# Designing a minibinder for an (S)-ureidoglycine aminohydrolase cupin domain-containing protein

Target, from Gammaproteobacteria: MLPAKISKEEAMGVIFQRDDVTAKTHPDGHKTESVATMSSSDGKFHSGMYRSGKTRIDISKPYGVNEFMYFVSGSVTLTSSDGSAMTINTGEAVTMPKEWTGVWETDGYEKIWVIYSDE

Starting binder: EKILGYAKSKKEAKKAAKEFIEKVEDPEQFFIVPQKIKRDGKEVLAFRVVILVGGKLNTYLIIYKEKKDQ

Co-folded model of the target and the binder:
Amino acid sequence: MLPAKISKEEAMGVIFQRDDVTAKTHPDGHKTESVATMSSSDGKFHSGMYRSGKTRIDISKPYGVNEFMYFVSGSVTLTSSDGSAMTINTGEAVTMPKEWTGVWETDGYEKIWVIYSDE
Amino acid sequence: EKILGYAKSKKEAKKAAKEFIEKVEDPEQFFIVPQKIKRDGKEVLAFRVVILVGGKLNTYLIIYKEKKDQ
């Protein structure tokens, strides 16, 4: 298994032209695209890029994975179940714990992500 | 990892993986990735299909082999 680079051009959006990009249109009409750069042999550690249109998602059950996210465009507002809120802007990062519940709200974004799940 | 199925080529495995993801209504995250996996001492070529939905990361395999002319 070799290192997987995200080039500057890819981080600016060219990565979403790859033929292994997967796209969805969700029930609320927003669209997403995902591309993985690496998945570990044990299946517990993954990386890639993701982009999303405008949406509001209630995460009422725990998120279920630990995820590092670096936002290369757009933003997201996270309102935790205790009422505290934060906005993650372009050029900023957030680490999402698997236990998190709350509201994920955005007018659109692109992120570099890393996911860990041991189960 | 659960095996979803087998395909006759990498191209067909990729298509099947994308089709499986299309059937999931509203995932929080998803992706496909080619993998070399050791199973029972053998090297297996597959697409790993990963779907985050309902607070669970669901991981599947679609196994394929490269065809060689003999």
């Amino acid at each position: 298994m070799l290192p997987a680079k995200i080039s500057k051009e890819e981080a600016m959006g060219v990565i979403f032209q790859r033929d292994d990009v997967t796209a969805k249109t969700h029930p609320d009409g927003h669209k997403t695209e995902s591309v993985a750069t690496m998945s570990s042999s044990d299946g517990k550690f993954h990386s890639g890029m993701y982009r999303s249109g405008k949406t509001r998602i209630d995460i009422s059950k725990p998120y279920g994975v630990n995820e590092f996210m670096y936002f290369v465009s757009g933003s997201v507002t996270l309102t935790s179940s205790d009422g505290s809120a934060m906005t993650i802007n372009t050029g900023e990062a957030v680490t999402m714990p698997k236990e998190w519940t709350g509201v994920w709200e955005t007018d659109g974004y692109e992120k570099i992500w890393v996911i860990y799940s041991d189960e | 990892e659960k095996i979803l199925g087998y395909a006759k080529s990498k191209k067909e495995a990729k298509k099947a993986a994308k089709e499986f993801i299309e059937k999931v209504e509203d995932p929080e995250q998803f992706f496909i990735v080619p993998q070399k996996i050791k199973r029972d001492g053998k090297e297996v070529l597959a697409f790993r299909v990963v779907i985050l939905v309902g607070g669970k990361l669901n991981t599947y395999l679609i196994i394929y082999k490269e065809k060689k002319d003999q």

All structures and outcomes here are computed predictions, not laboratory measurements.

## Trial 1: K18A, P27F, Q29I

Should the binder mutations K18A, P27F and Q29I be expected to gain binding?

Result: No, predicted binding falls sharply. In the parent sequence, helix residue K18 hydrogen-bonds to the target backbone at D19 and V21, loop residue P27 rests against target K24 and H26, and strand residue Q29 hydrogen-bonds to target E67 and K111. Alanine and isoleucine cannot supply those side-chain bonds, but the variant has no reliable placement to reveal what fails.

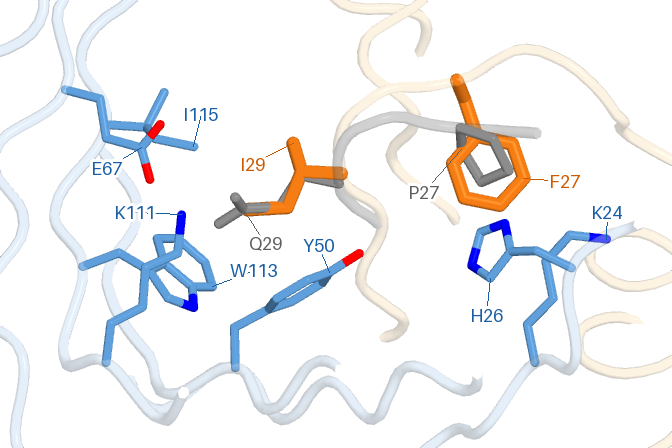
Q29I and P27F near target K24, H26, E67 and K111, with old side chains gray, new ones orange and target residues blue. Throughout, dashed lines are the polar contacts of just the one model drawn; the text follows the consensus of the predictions, so the two can differ.

## Trial 2: E25L, E28Q, F31E

Is the E25L, E28Q, F31E variant predicted to bind more tightly than the parent sequence?

Result: No, predicted binding is essentially unchanged, and the mutations are dropped. Loop residue L25 still touches target P27, while Q28 loses a backbone bond to target Y50. Strand residue E31 keeps phenylalanine's contacts with target A36 and W113 but loses H46. Binder V50 picks up that contact, perhaps compensating.

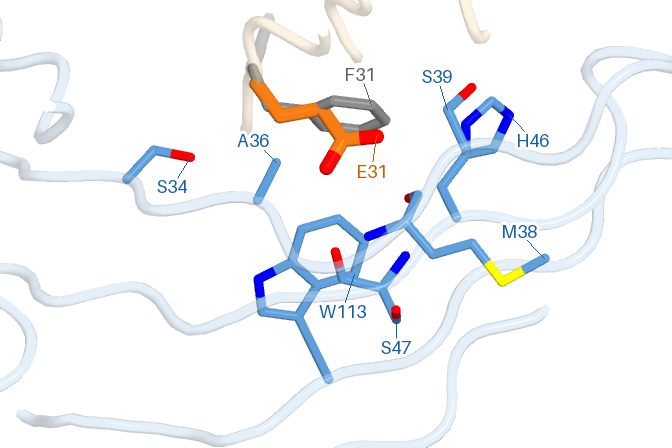
F31E beside target A36, H46 and W113.

## Trial 3: R48Y, G55F

What would you expect R48Y and G55F to do to binding strength?

Result: Probably weaken it greatly; the model cannot place this variant reliably. Strand residue R48 hydrogen-bonds to target S39 and the backbone of S40 and S41, a network tyrosine is unlikely to reproduce. Loop residue G55 grazes target P62 to G64, where phenylalanine might not fit. Either could be responsible.

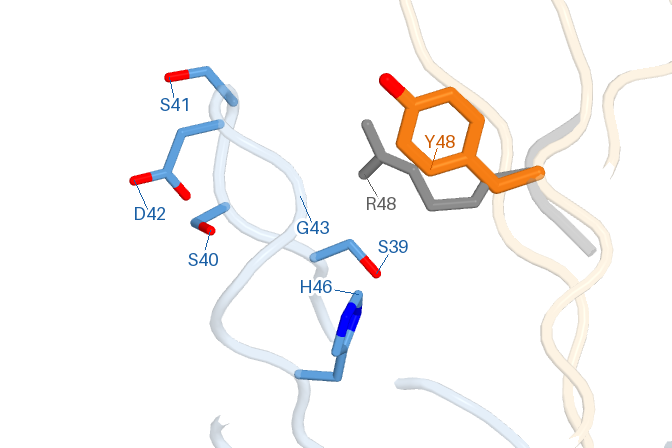
R48Y beside target S39, S40 and S41.

## Trial 4: K14R, V33H

Do K14R and V33H damage predicted binding?

Result: They don't; predicted binding improves, and both enter the parent sequence. On the helix, K14's salt bridge to target D19 gives way to one from R14 to D20. Strand residue H33 keeps valine's contacts with target A36 and S39, reaches M38 and hydrogen-bonds to the T37 backbone. Its larger, polar ring plausibly helps, though the mutations share the credit.

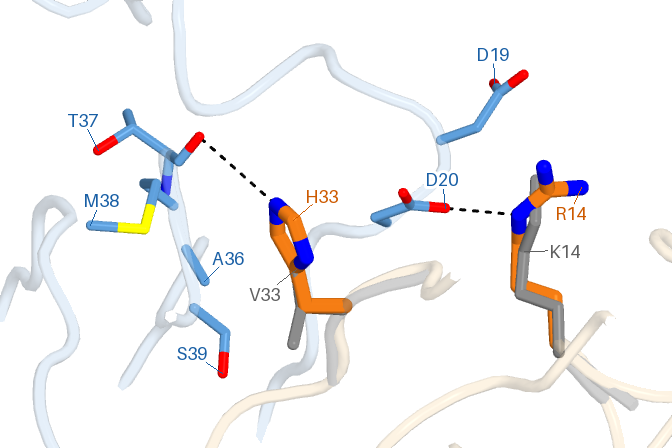
V33H and K14R near target D19, D20 and A36 to S39.

## Trial 5: R14H, L52I

Is the R14H, L52I variant a stronger or weaker binder than the parent sequence?

Result: Weaker, in the prediction. Histidine, shorter and mostly uncharged, loses R14's salt bridge to target D20. On the strand, I52 keeps leucine's contact with target V65 but loses Y63, perhaps because isoleucine branches closer to the backbone.

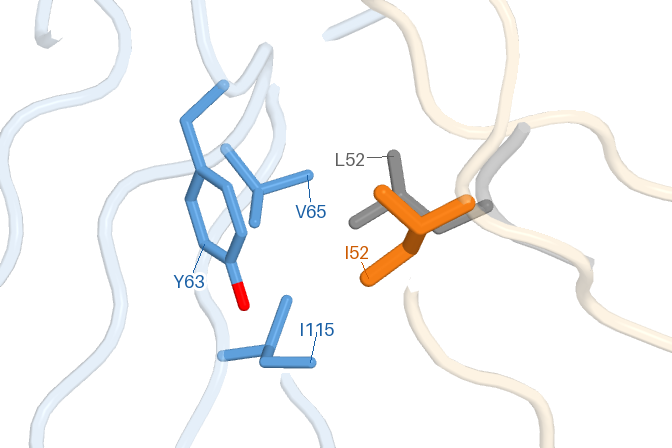
L52I beside target Y63 and V65.

## Trial 6: P27Q, H33Q

Would you expect P27Q and H33Q to destabilise the complex?

Result: Yes, the complex is predicted to be much less stable. Q27 retains target K24 but loses H26, and removing proline may loosen the loop. Q33 loses target M38 and the T37 backbone bond, suggesting that polarity alone cannot replace the ring.

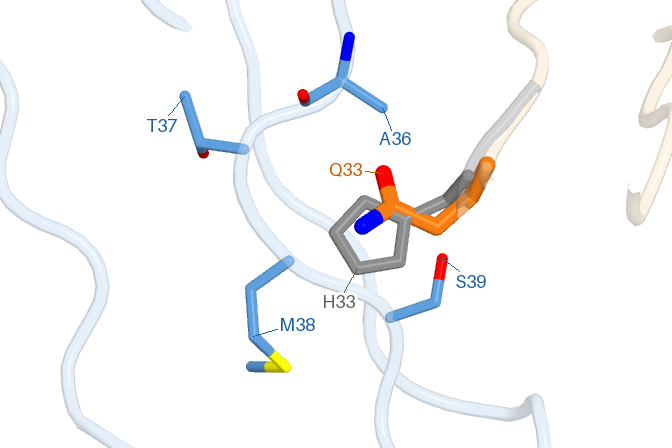
H33Q beside target A36, T37, M38 and S39.

## Trial 7: H33Y, Q35V

Should H33Y with Q35V be considered a gain-of-binding variant?

Result: No, the predicted effect is neutral, and the parent sequence stays. Y33, another polar ring, preserves histidine's contacts and its bond to the target's T37 backbone. Further along the strand, valine gives up Q35's hydrogen bonds to target S39, so these seem dispensable alongside Y33.

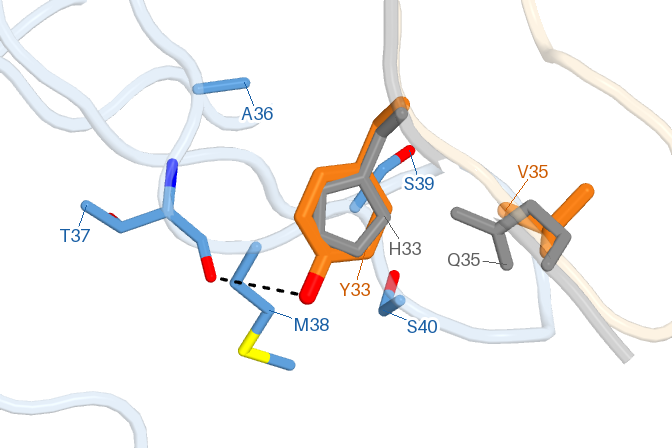
H33Y and Q35V along target A36 to S40.

## Trial 8: Y6F, E22Q, F30Y

Does the Y6F, E22Q, F30Y variant bind more tightly than the parent sequence?

Result: Yes, it is predicted to, and all three mutations carry forward. Strand position 6 makes no lasting target contact either way. On the helix, E22's backbone bond to target K24 gives way to a bond from Q22 to the A23 backbone. Strand residue Y30 keeps phenylalanine's place among target T22, K24, T32, S34 and Y50, adding hydrogen bonds to T32 and the T22 and T32 backbone. A hydroxyl seems to suit this polar pocket, but its contribution is not isolated.

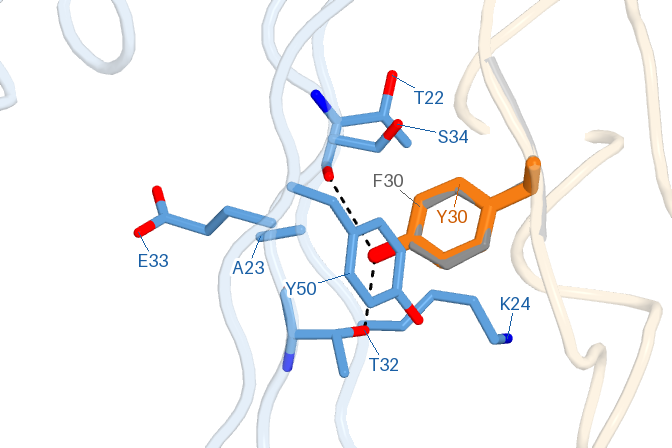
F30Y among target T22, K24, T32, S34 and Y50.

## Trial 9: E25D, E28I

What effect, if any, would you expect E25D and E28I to have on binding?

Result: Probably none, by the prediction, so neither is kept. The shorter D25 only brushes target P27. At the start of its strand, I28 retains glutamate's contact with target Y63 and adds I59, but this hydrophobic pairing brings no net gain.

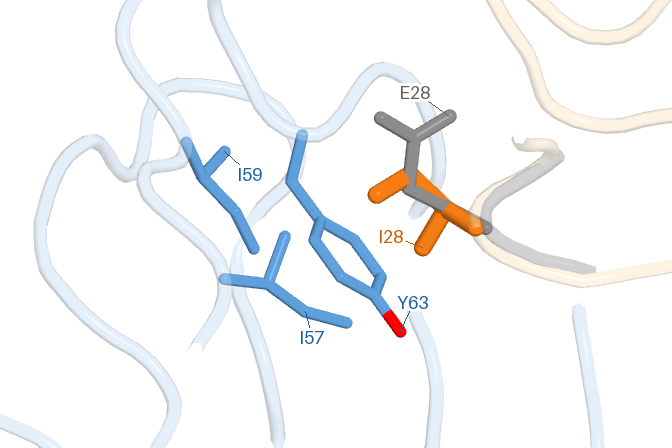
E28I beside target I59 and Y63.

## Trial 10: R14F, H33L, G55Q

Assess whether R14F, H33L and G55Q damage binding.

Result: They do; predicted binding suffers. F14 cannot form a salt bridge with target D20, and L33 lies along target A36 to S39 without bonding to T37. Q55 gains contact with target K61, while binder K18 loses its bonds to the target backbone. The lost polar pairings probably outweigh the gains.

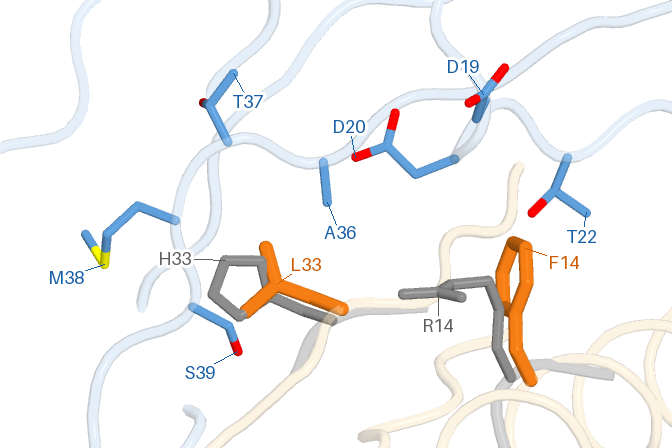
H33L and R14F near target D19, D20 and A36 to S39.

## Trial 11: E25K, F47Y, L52P

Is the E25K, F47Y, L52P variant stronger or weaker than the parent sequence?

Result: Much weaker, as modelled. K25 slips away from target P27, strand residue Y47 from target D20, and P52 from target Y63. These modest changes hardly explain the drop. Proline lacks a backbone NH and may disrupt the binder's own sheet.

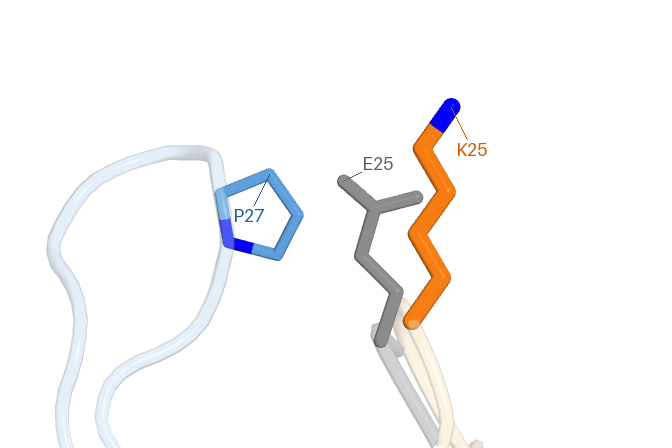
E25K beside target P27.

## Trial 12: Q22M, I32M

Would you expect Q22M and I32M to destabilise the complex?

Result: Yes, predicted stability falls steeply. M22 trades glutamine's bond to target A23 for a backbone bond to K24. M32 loses isoleucine's close contact with target D20, and R14's salt bridge there disappears too. Branched isoleucine may brace this strand better than flexible methionine.

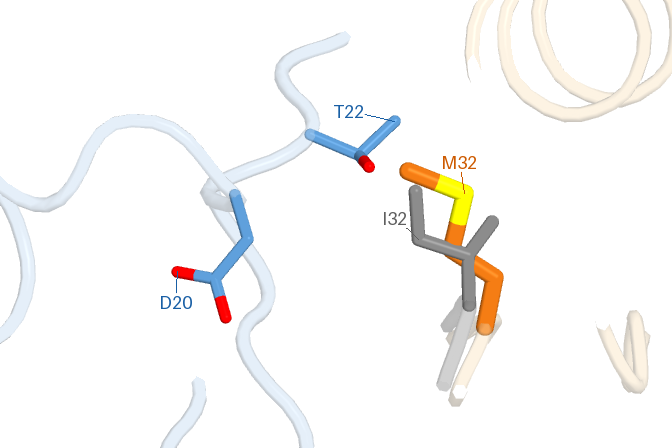
I32M beside target D20 and T22.

## Trial 13: D26I, I32N, R48Q

Should D26I, I32N and R48Q be expected to gain binding?

Result: No, they bring a large predicted loss. Loop residue I26 cannot keep aspartate's hydrogen bond to target H26. N32 exchanges contact with target D20 for a bond to T22. Q48, shorter than arginine and uncharged, loses the bonds to target S39, S40 and S41. No single loss can take the blame.

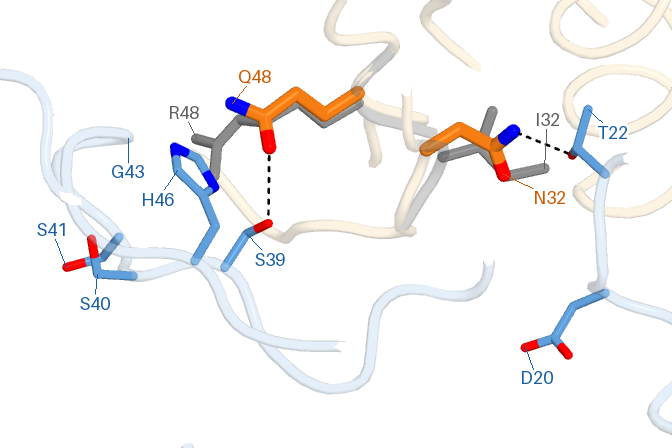
R48Q and I32N near target D20, T22 and S39 to S41.

## Trial 14: Y30F, L52K

Does the Y30F, L52K variant bind more tightly than the parent sequence?

Result: No, predicted binding is about the same, and neither mutation is kept. F30 fills the same pocket without the hydroxyl's bonds. K52 still touches target V65 and now hydrogen-bonds to the Y63 backbone. Either this offsets the loss, or the hydroxyl matters little.

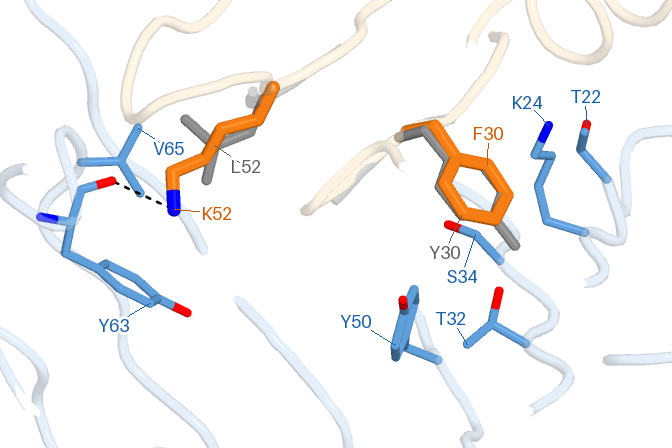
Y30F and L52K near target T22, T32, Y63 and V65.

## Trial 15: E25I, D26L

What would you expect E25I and D26L to do to binding strength?

Result: Probably weaken it, the model suggests. I25 loses contact with target P27; L26 keeps that contact but cannot hydrogen-bond to target H26. Since other variants tolerate changes at position 25, including leucine, the missing aspartate is the likelier cause.

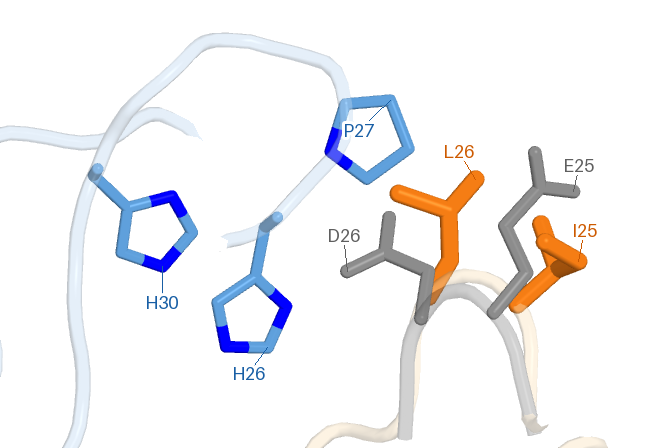
D26L and E25I near target H26 and P27.

## Trial 16: K18H, Q29E, P34K

Do K18H, Q29E and P34K damage predicted binding?

Result: They do; predicted binding declines. H18 loses lysine's bonds to the target backbone at D19 and V21. E29 gains a salt bridge to target K111 and a bond to Y63, but sits near negatively charged E67, which probably repels it. Strand residue K34 loses proline's faint contact with target D20.

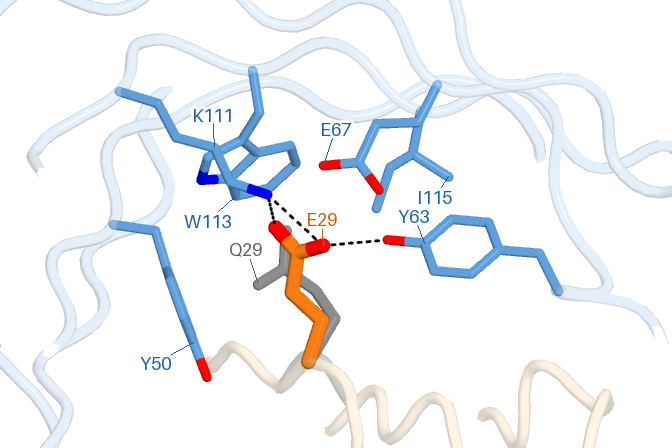
Q29E among target Y63, E67 and K111.

## The final design

The best design comes from trial 8. It carries Y6F, K14R, E22Q, F30Y and V33H, and is predicted to bind far better than the starting binder.

Final binder: EKILGFAKSKKEARKAAKEFIQKVEDPEQYFIHPQKIKRDGKEVLAFRVVILVGGKLNTYLIIYKEKKDQ

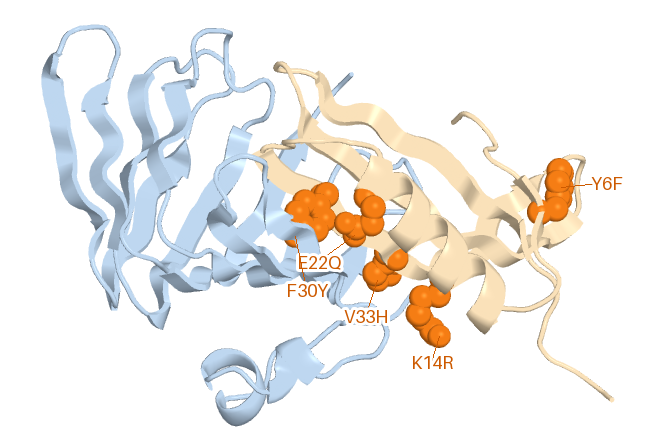
The final complex, with the target pale blue, the binder pale orange and side chains that differ from the start as orange spheres.

## What this target wants

The predictions favor a binder strand with aromatic rings at its centre: tyrosine or phenylalanine at 30, in the pocket around target T22 and T32, and a hydrogen-bonding ring at 33, histidine or tyrosine, beside target T37. Neutral glutamine at 29 suits the opposite charges of target E67 and K111.

Around target D19 and D20, they favor long, positive side chains at binder positions 14 and 18, with isoleucine at 32. They also favor keeping binder D26 and P27 against target H26, and binder R48 beside target S39 to S41. Leucine or lysine at 52 fits near target Y63 and V65, while binder positions 25, 28, 31 and 35 appear more forgiving.

The predictions discourage removing the charge at 14, 18 or 48, hydrophobic residues at 26, acid at 29 and proline at 52. Because every trial combines mutations, each of these preferences remains an inference.